# Substitutions in a minibinder against African swine fever virus MGF 100-2L

The target was protein MGF 100-2L from African swine fever virus.

Target sequence: MGNKESKYLEMCSEEAWLNIPNIFKCIFIRKLFYNKWLKYQEKKLKKSLKLLSFYHPKKDFVGIRDMLHMAPGGSYFITDNITEEFLMLVVKHPEDGSAEFTKLCLKGSCIVIDGYYYDTLHIFLSETPDIYKYPLIRYDR

Starting binder: MSSYRALPPYFSEDELRRLRIVAVEPDPYANGWSTVTLQDDDGFTVRVRMPDDEADEILREVRAA

Predicted complex (target, then binder):
């Protein structure tokens, strides 16, 4: 009994969850496995964000200022924070040319911005087209 | 744990020495978010959007200094 449940807890994947026999599932095991599944989803989401053409690997403040200096208002990109714990969405605000930093908070498979949940970053960008206008494309291959 | 001014860690310690906080403003229609406004010596303005609890920590650190 316990050995089978411990084995399933070590398998933190969607396939492992689907293959757990119903008779051995319990509230505790389901909660623990579900939390690990959510963290796995967050990792996948972060990886997918790093594949975007306007993702620039870790930029310090000077690098961010250099990217935005001659760019038109509405220019935006994603980069890592200084400790590489999270991604930041950065925009040169069209109204005043200030650099605006937004932490991309990942909760399972969703991005949380301004307290709202978005399935994709594209949805957020499409709702704010007057601010986020021009992706700054990374050209290094 | 979260008492350091580098949290949330948007800037290095050296960069933060060159930036000063000029405003911490909650959105009155907020879903629990605020904007922290910083400025460097050249007048370059930076705004960081963050949850209210993180912004409150920053405001307390500024007021304690």
């Amino acid at each position: 009994m316990g050995n089978k449940e411990s084995k399933y807890l070590e398998m933190c994947s969607e396939e492992a969850w689907l293959n757990i026999p119903n008779i051995f599932k319990c509230i505790f095991i389901r909660k623990l496995f579900y939390n690990k599944w959510l963290k796995y989803q967050e990792k996948k989401l972060k990886k997918s964000l790093k594949l975007l053409s306007f993702y620039h690997p870790k930029k310090d403040f000077v690098g961010i200022r250099d990217m935005l200096h001659m760019a038109p208002g509405g220019s935006y990109f994603i980069t890592d924070n200084i400790t590489e714990e999270f991604l930041m969405l950065v925009v040169k605000h069209p109204e005043d040319g200030s650099a605006e930093f937004t932490k991309l908070c990942l909760k399972g498979s969703c991005i949380v911005i301004d307290g709202y949940y978005y399935d994709t970053l594209h949805i957020f960008l499409s709702e704010t087209p007057d601010i986020y206008k021009y992706p700054l494309i990374r050209y290094d291959r | 744990m979260s008492s350091y001014r580098a949290l949330p860690p948007y800037f290095s310690e050296d960069e933060l020495r060159r930036l000063r906080i000029v405003a911490v403003e909650p959105d009155p229609y907020a879903n629990g978010w605020s904007t922290v406004t910083l400025q460097d010596d050249d007048g370059f303005t930076v705004r960081v959007r963050m949850p209210d609890d993180e912004a409150d920590e920053i405001l307390r650190e500024v007021r304690a200094a």

Every structure and binding effect described here was predicted by computation, and none was measured.

## 1. P9→E, F11→Y and R49→K

In the starting binder, P9 lay against target T83 and F86 and hydrogen-bonded through its backbone to N81, while F11 touched target F61 and F101. Binder R49 paired backbones with target F101, touched E100 and formed a salt bridge with D114. The prediction put this variant far behind the starting design. It had no reliable placement on the target, and no single substitution could be blamed.

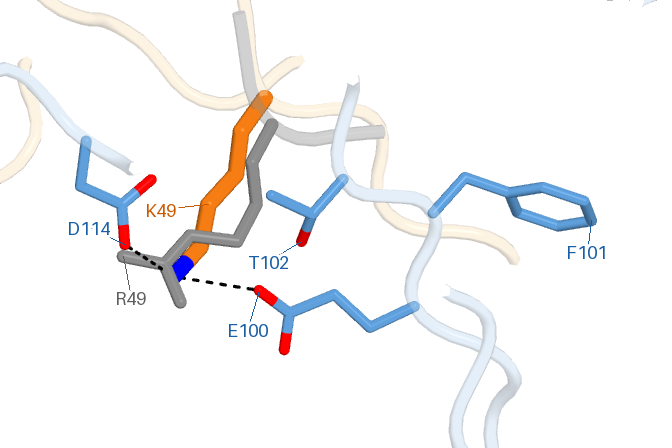
R49→K near target E100, F101 and D114, with the old side chain gray, the new one orange and target residues blue. These views use one predicted model apiece and draw its polar contacts as dashes; the text counts only contacts that most of the models share.

## 2. N31→Q, R47→F and R49→Q

Binder N31 rested on target G115 and Y116. Binder R47 formed a salt bridge with target D96, a hydrogen bond with S98 and backbone bonds with A99 and F101, while its neighbor R49 bridged to target D114. Predicted affinity fell sharply from that of the starting design, and the binding mode became uncertain. Removing both positive charges opposite an acidic surface was a plausible cause.

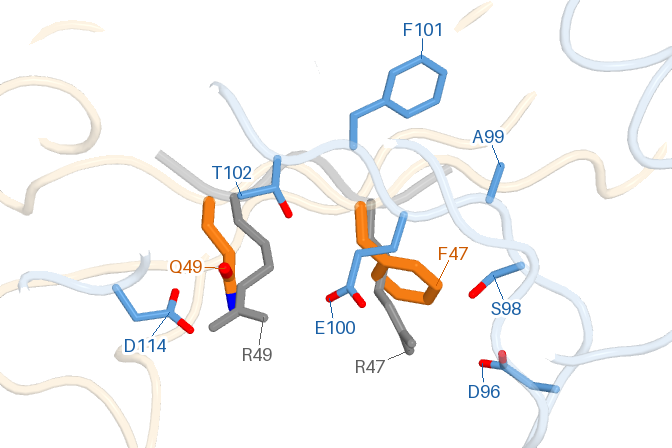
R47→F and R49→Q, overlaid on the earlier pose, near target D96, E100 and D114.

## 3. N31→P

This substitution changed only the binder's loop asparagine beside target G115 and Y116. The variant was predicted to bind more weakly than the starting design. Proline made no consistent contact, and binder W33 lost target C105 and I113, although binder Y10 gained target F101 and binder R49 a salt bridge to target E100. The rigid ring probably reshaped the loop.

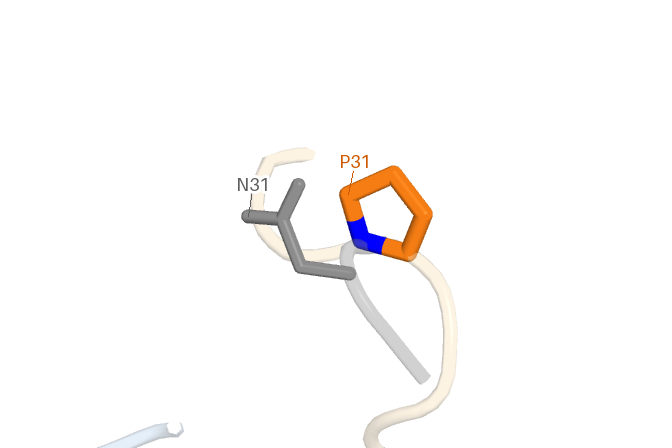
N31→P, with the old binder overlaid on the new pose and no target residue near enough to draw.

## 4. L19→M, W33→Y and F44→Y

Binder L19 only grazed target F61. Binder W33 covered target C105 and I113 through G115, and binder F44 lay against target F61, R65 and A99. The substitutions yielded a binder expected to grip more firmly, and it became the current lead.

M19 now settled against target F61, Y33 kept only target D114 and G115, and Y44 retained its predecessor's partners. Salt bridges appeared from binder D42 to target R65 and from binder R49 to target E100. Flexible methionine may have fitted the aromatic ring better, but the credit could not be divided.

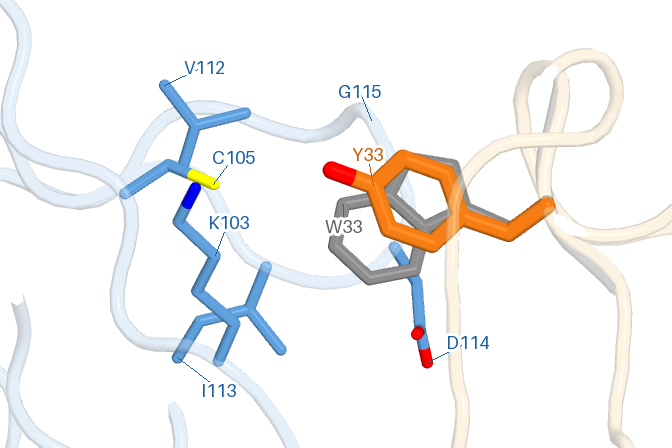
W33→Y beside target C105, I113, D114 and G115.

## 5. A30→V

Binder A30 sat in a loop, just brushing target D114 and Y116. Valine here was a large predicted loss for binding against the current lead. It pressed against target D114, while binder N31 lost target Y116. A branched, greasy side chain probably suited that carboxylate poorly and displaced the loop.

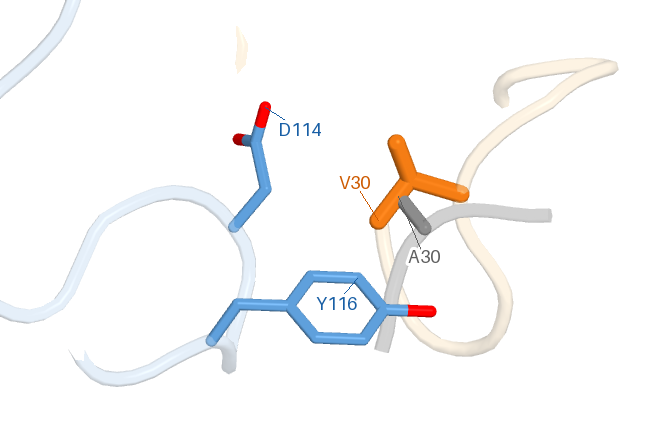
A30→V beside target D114 and Y116.

## 6. F11→N, T45→L and V48→L

Binder F11 touched target F61 and F101. On the binder's third strand, T45 lay against target S98 and paired backbones with A99, while V48 scarcely reached target F101. The model placed this variant far behind the current lead and could not dock it convincingly. Losing the aromatic ring was one suspect, though either leucine might also have disturbed the strand.

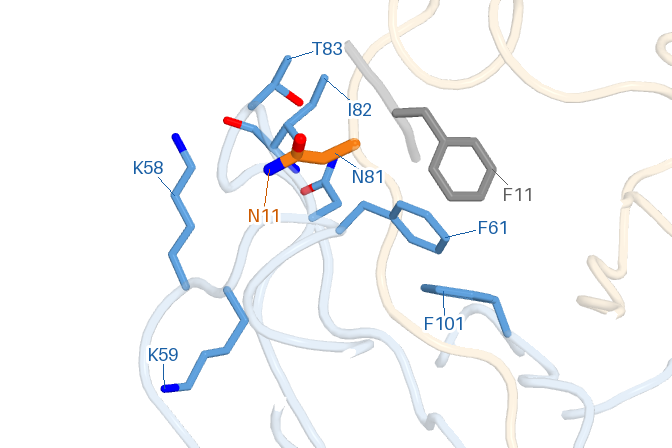
F11→N, overlaid on the earlier pose, near target F61, I82 and F101.

## 7. R49→I

In the current lead, binder R49 bridged to both target E100 and D114 while pairing backbones with F101. Computed affinity dropped steeply with isoleucine, and no dependable complex emerged. Isoleucine suits a strand but cannot pair with carboxylates, so the arginine's charge and reach were probably what mattered.

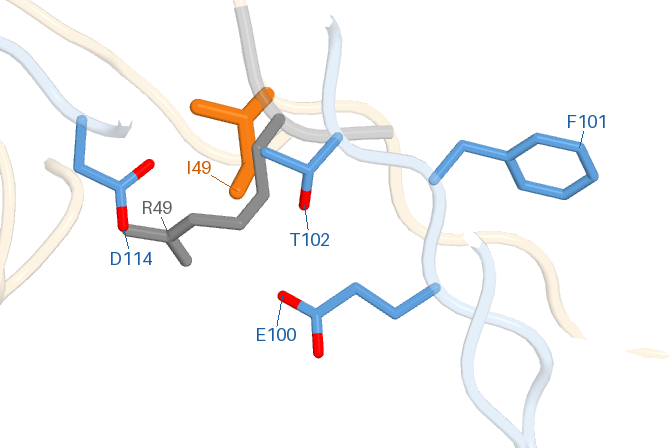
R49→I, overlaid on the earlier pose, near target E100, F101 and D114.

## 8. E15→K

Binder E15, in the first helix, touched target F61 and hydrogen-bonded to its backbone, while lying close to the like charge of target D60. The lysine variant was predicted to bind far more weakly than the current lead, with no trustworthy pose. Charge alone would have suggested the opposite. The glutamate's hydrogen bond, or a role in the binder's own fold, may have outweighed the repulsion.

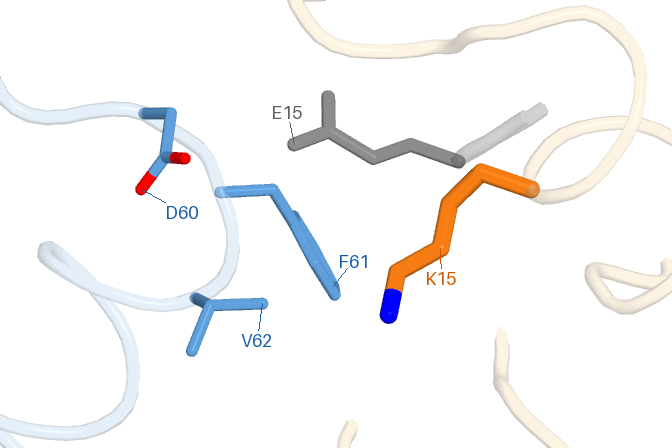
E15→K beside target D60, F61 and V62.

## 9. V48→D

Binder V48 made only glancing contact with target F101. Aspartate yielded a binder expected to hold much less firmly than the current lead, and its position was unresolved. So slight a contact hardly explained this. More likely, a charged residue with poor strand propensity unsettled the strand carrying binder R47 and R49.

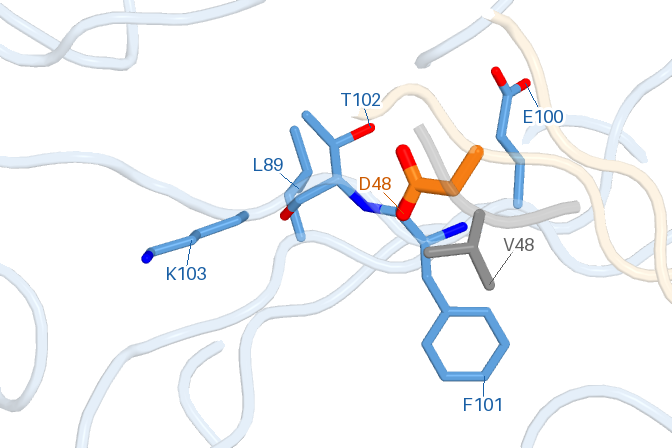
V48→D, overlaid on the earlier pose, near target E100, F101 and K103.

## 10. M19→Q

Binder M19 leaned on the ring of target F61. Glutamine was a predicted loss for binding relative to the current lead. It hardly reached that ring; binder D42 also lost its salt bridge to target R65, and binder Y44 lost target A99. Since the two side chains are similar in length, methionine's nonpolar character seemed to be the useful feature.

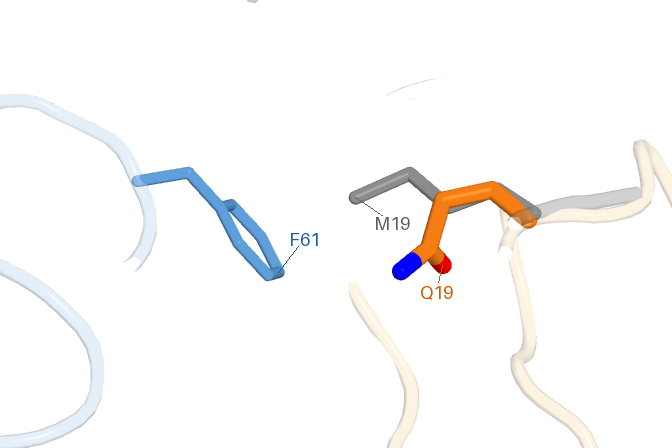
M19→Q beside target F61.

## 11. S12→L, Y33→E and R47→A

Binder S12 skimmed target I82, binder Y33 rested on target D114 and G115, and binder R47 engaged target D96 and S98 through F101. In the prediction, the variant trailed the current lead by a wide margin and lacked a credible binding mode. It had both removed a positive charge and added a negative one near target acids, either of which could have hurt.

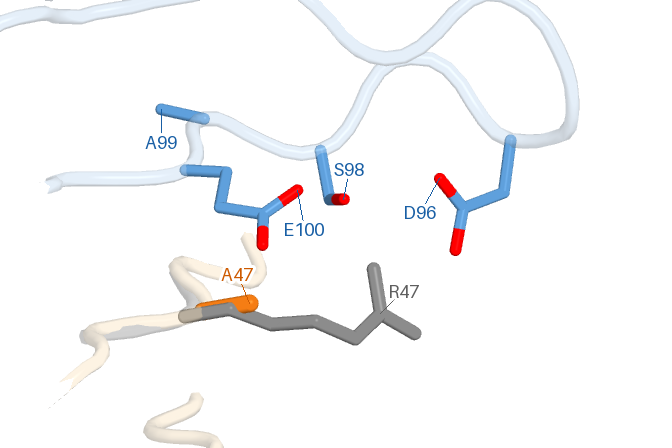
R47→A, overlaid on the earlier pose, near target D96, S98 and E100.

## 12. F11→L, E15→D and R47→W

Binder F11 and E15 both touched target F61, F11 also met target F101, and binder R47 held the salt bridge to target D96. Modelled affinity was greatly diminished from the current lead, and the placement was unreliable. Shorter side chains may have fallen short of target F61, and tryptophan could not replace the ion pair, but these effects were not separated.

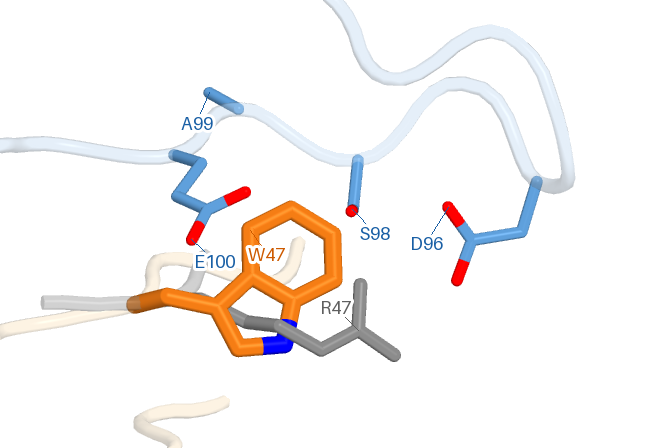
R47→W, overlaid on the earlier pose, near target D96, S98 and E100.

## 13. F11→Q, M19→T and R49→K

Binder F11 and M19 supplied nonpolar contact with target F61, while binder R49 bridged target E100 and D114. This variant was expected to bind much more weakly than the current lead and had no well-defined pose. Lysine kept the charge, though perhaps not the geometry, and the polar replacements facing target F61 offered an equally plausible explanation.

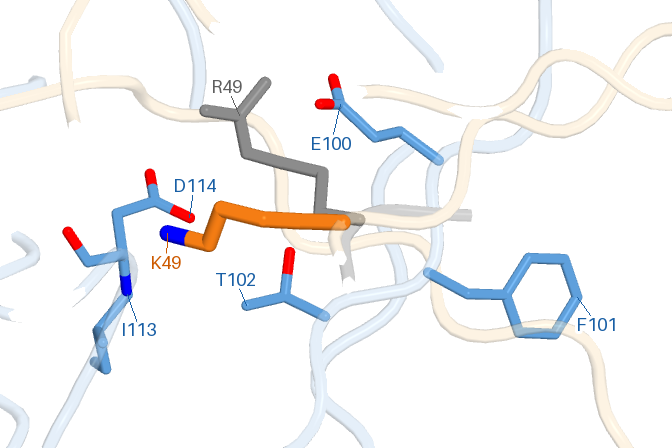
R49→K, overlaid on the earlier pose, near target E100, F101 and D114.

## 14. F11→N

Here the binder's phenylalanine against target F61 and F101 was replaced on its own. The resulting binder had a far looser predicted grip than the current lead and could not be placed with any certainty. A small polar amide presumably could not cover those aromatic rings, and this substitution could by itself have accounted for variant 6.

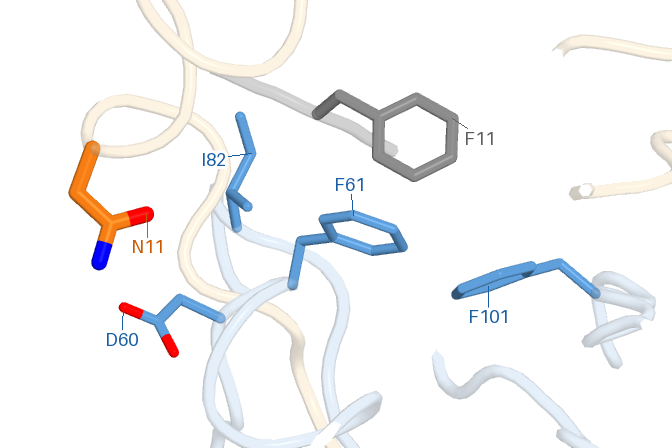
F11→N, overlaid on the earlier pose, near target F61, I82 and F101.

## 15. P9→E

In the current lead, binder P9 touched target F86 and made backbone hydrogen bonds to N81 and I82. Glutamate was a predicted gain for binding, and this variant became the current lead.

E9 kept those contacts despite approaching the like charge of target E85. Elsewhere, binder Y33 gained a hydrogen bond to the backbone of target G115, and binder N31 lost target Y116. The local contacts did not explain the gain, though the loop may have relaxed without proline. The result pointed to F11→Y or R49→K as the trouble in variant 1.

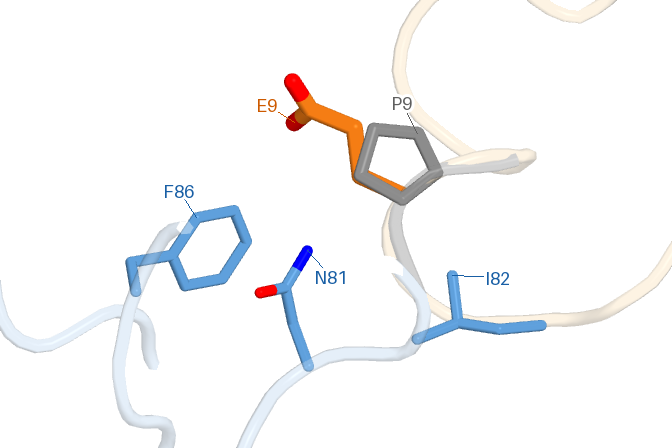
P9→E beside target N81, I82 and F86.

## 16. E9→P, T45→V and V46→A

Binder E9 lay along target N81, I82 and F86, binder T45 met target S98 and A99, and binder V46 touched target F61 and F101. The calculation put this variant behind the current lead. All these partners were retained, and binder D40 gained contact with target F61. Restoring proline undid the previous improvement and may have been enough, although alanine also offered the target's rings less surface.

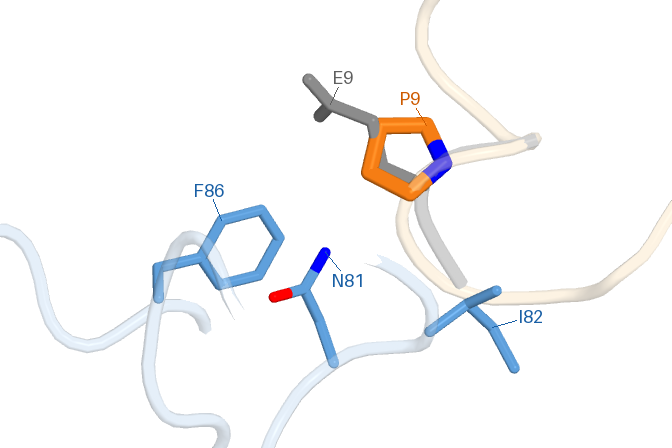
E9→P beside target N81, I82 and F86.

## 17. E15→Y, Y44→A and V46→R

All three binder residues touched target F61; Y44 also reached target R65 and A99, and V46 reached target F101. Predicted affinity fell far below that of the current lead, with no convincing complex. Removing a ring and pushing a charge into this nonpolar patch were both likely to be costly, though neither was tested alone.

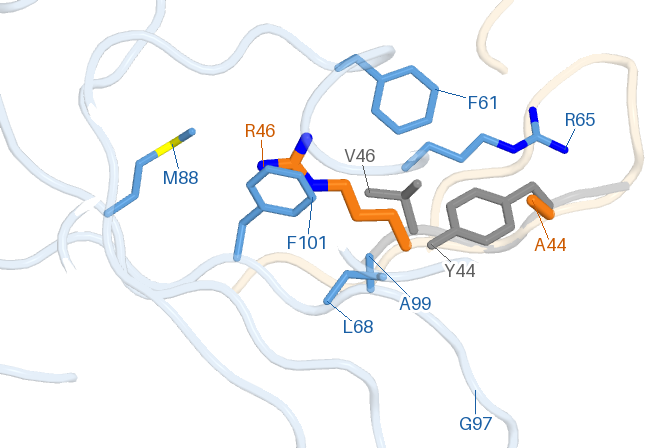
Y44→A and V46→R, overlaid on the earlier pose, near target F61, R65, A99 and F101.

## 18. T45→I

Binder T45 rested on target S98 and paired backbones with A99. The variant and the current lead were predicted to bind about equally, so threonine stayed. Isoleucine preserved both interactions, as valine had, suggesting that a β-branched residue served here with or without a hydroxyl.

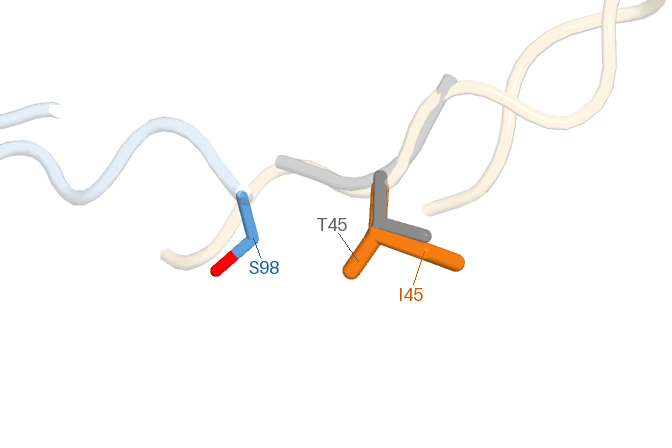
T45→I beside target S98.

## 19. Y29→D

Binder Y29, in a loop, made only marginal contact with target Y116. Aspartate yielded a binder predicted to grip more firmly than the current lead, and it was kept.

The backbone of D29 hydrogen-bonded to target Y116, while binder N31 gained hydrogen bonds to the backbones of target D114 and G115. Binder Y33 lost its bond to target G115, and binder E15 no longer lay close to target D60. Since the carboxylate made no evident target contact, it probably acted by favoring a better-fitting loop conformation.

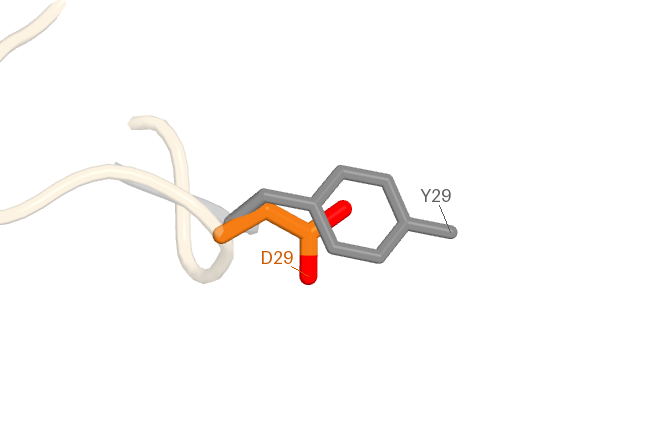
Y29→D, with no target residue near enough to draw.

## The final design

Variant 19 was the best overall, carrying P9→E, L19→M, Y29→D, W33→Y and F44→Y. It was predicted to bind far better than the starting design, with a confidently modelled interface.

Final binder: MSSYRALPEYFSEDELRRMRIVAVEPDPDANGYSTVTLQDDDGYTVRVRMPDDEADEILREVRAA

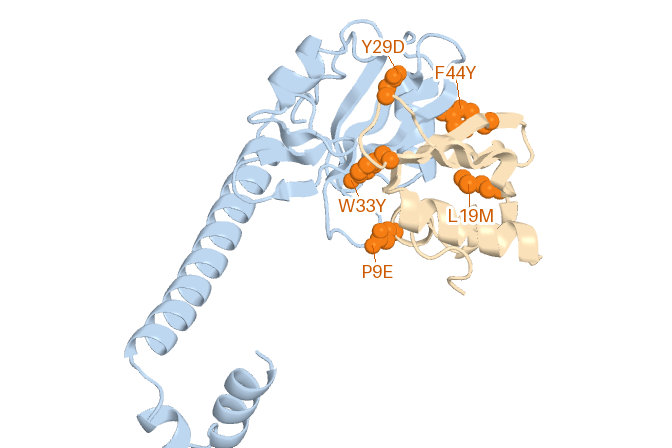
The final complex, with the target pale blue, the binder pale orange and side chains that differ from the start as orange spheres.

## What this target wants from a binder

The predictions favored a binder strand paired with target A99 and F101, flanked by nonpolar and charged contacts. Target F61 and F101 were best covered by phenylalanine at binder position 11 and methionine at 19, supported by Y10, Y44 and V46. Binder R47 supplied positive charge for target D96, and R49 for target E100 and D114, while binder D40 paired with target R65. Only R49 among these was tested alone.

At the edges, the models preferred glutamate to proline at binder position 9, and a loop of D29, A30 and N31 fitted against target D114 through Y116. Binder position 45 accepted threonine or isoleucine.

They disfavored polar residues at binder positions 11 and 19, lysine at 15, valine at 30, proline at 31, aspartate at 48 and any tested replacement of the two arginines. Nearby like charges were a poor guide, since binder E9 and E15 were both preferred despite neighboring target acids.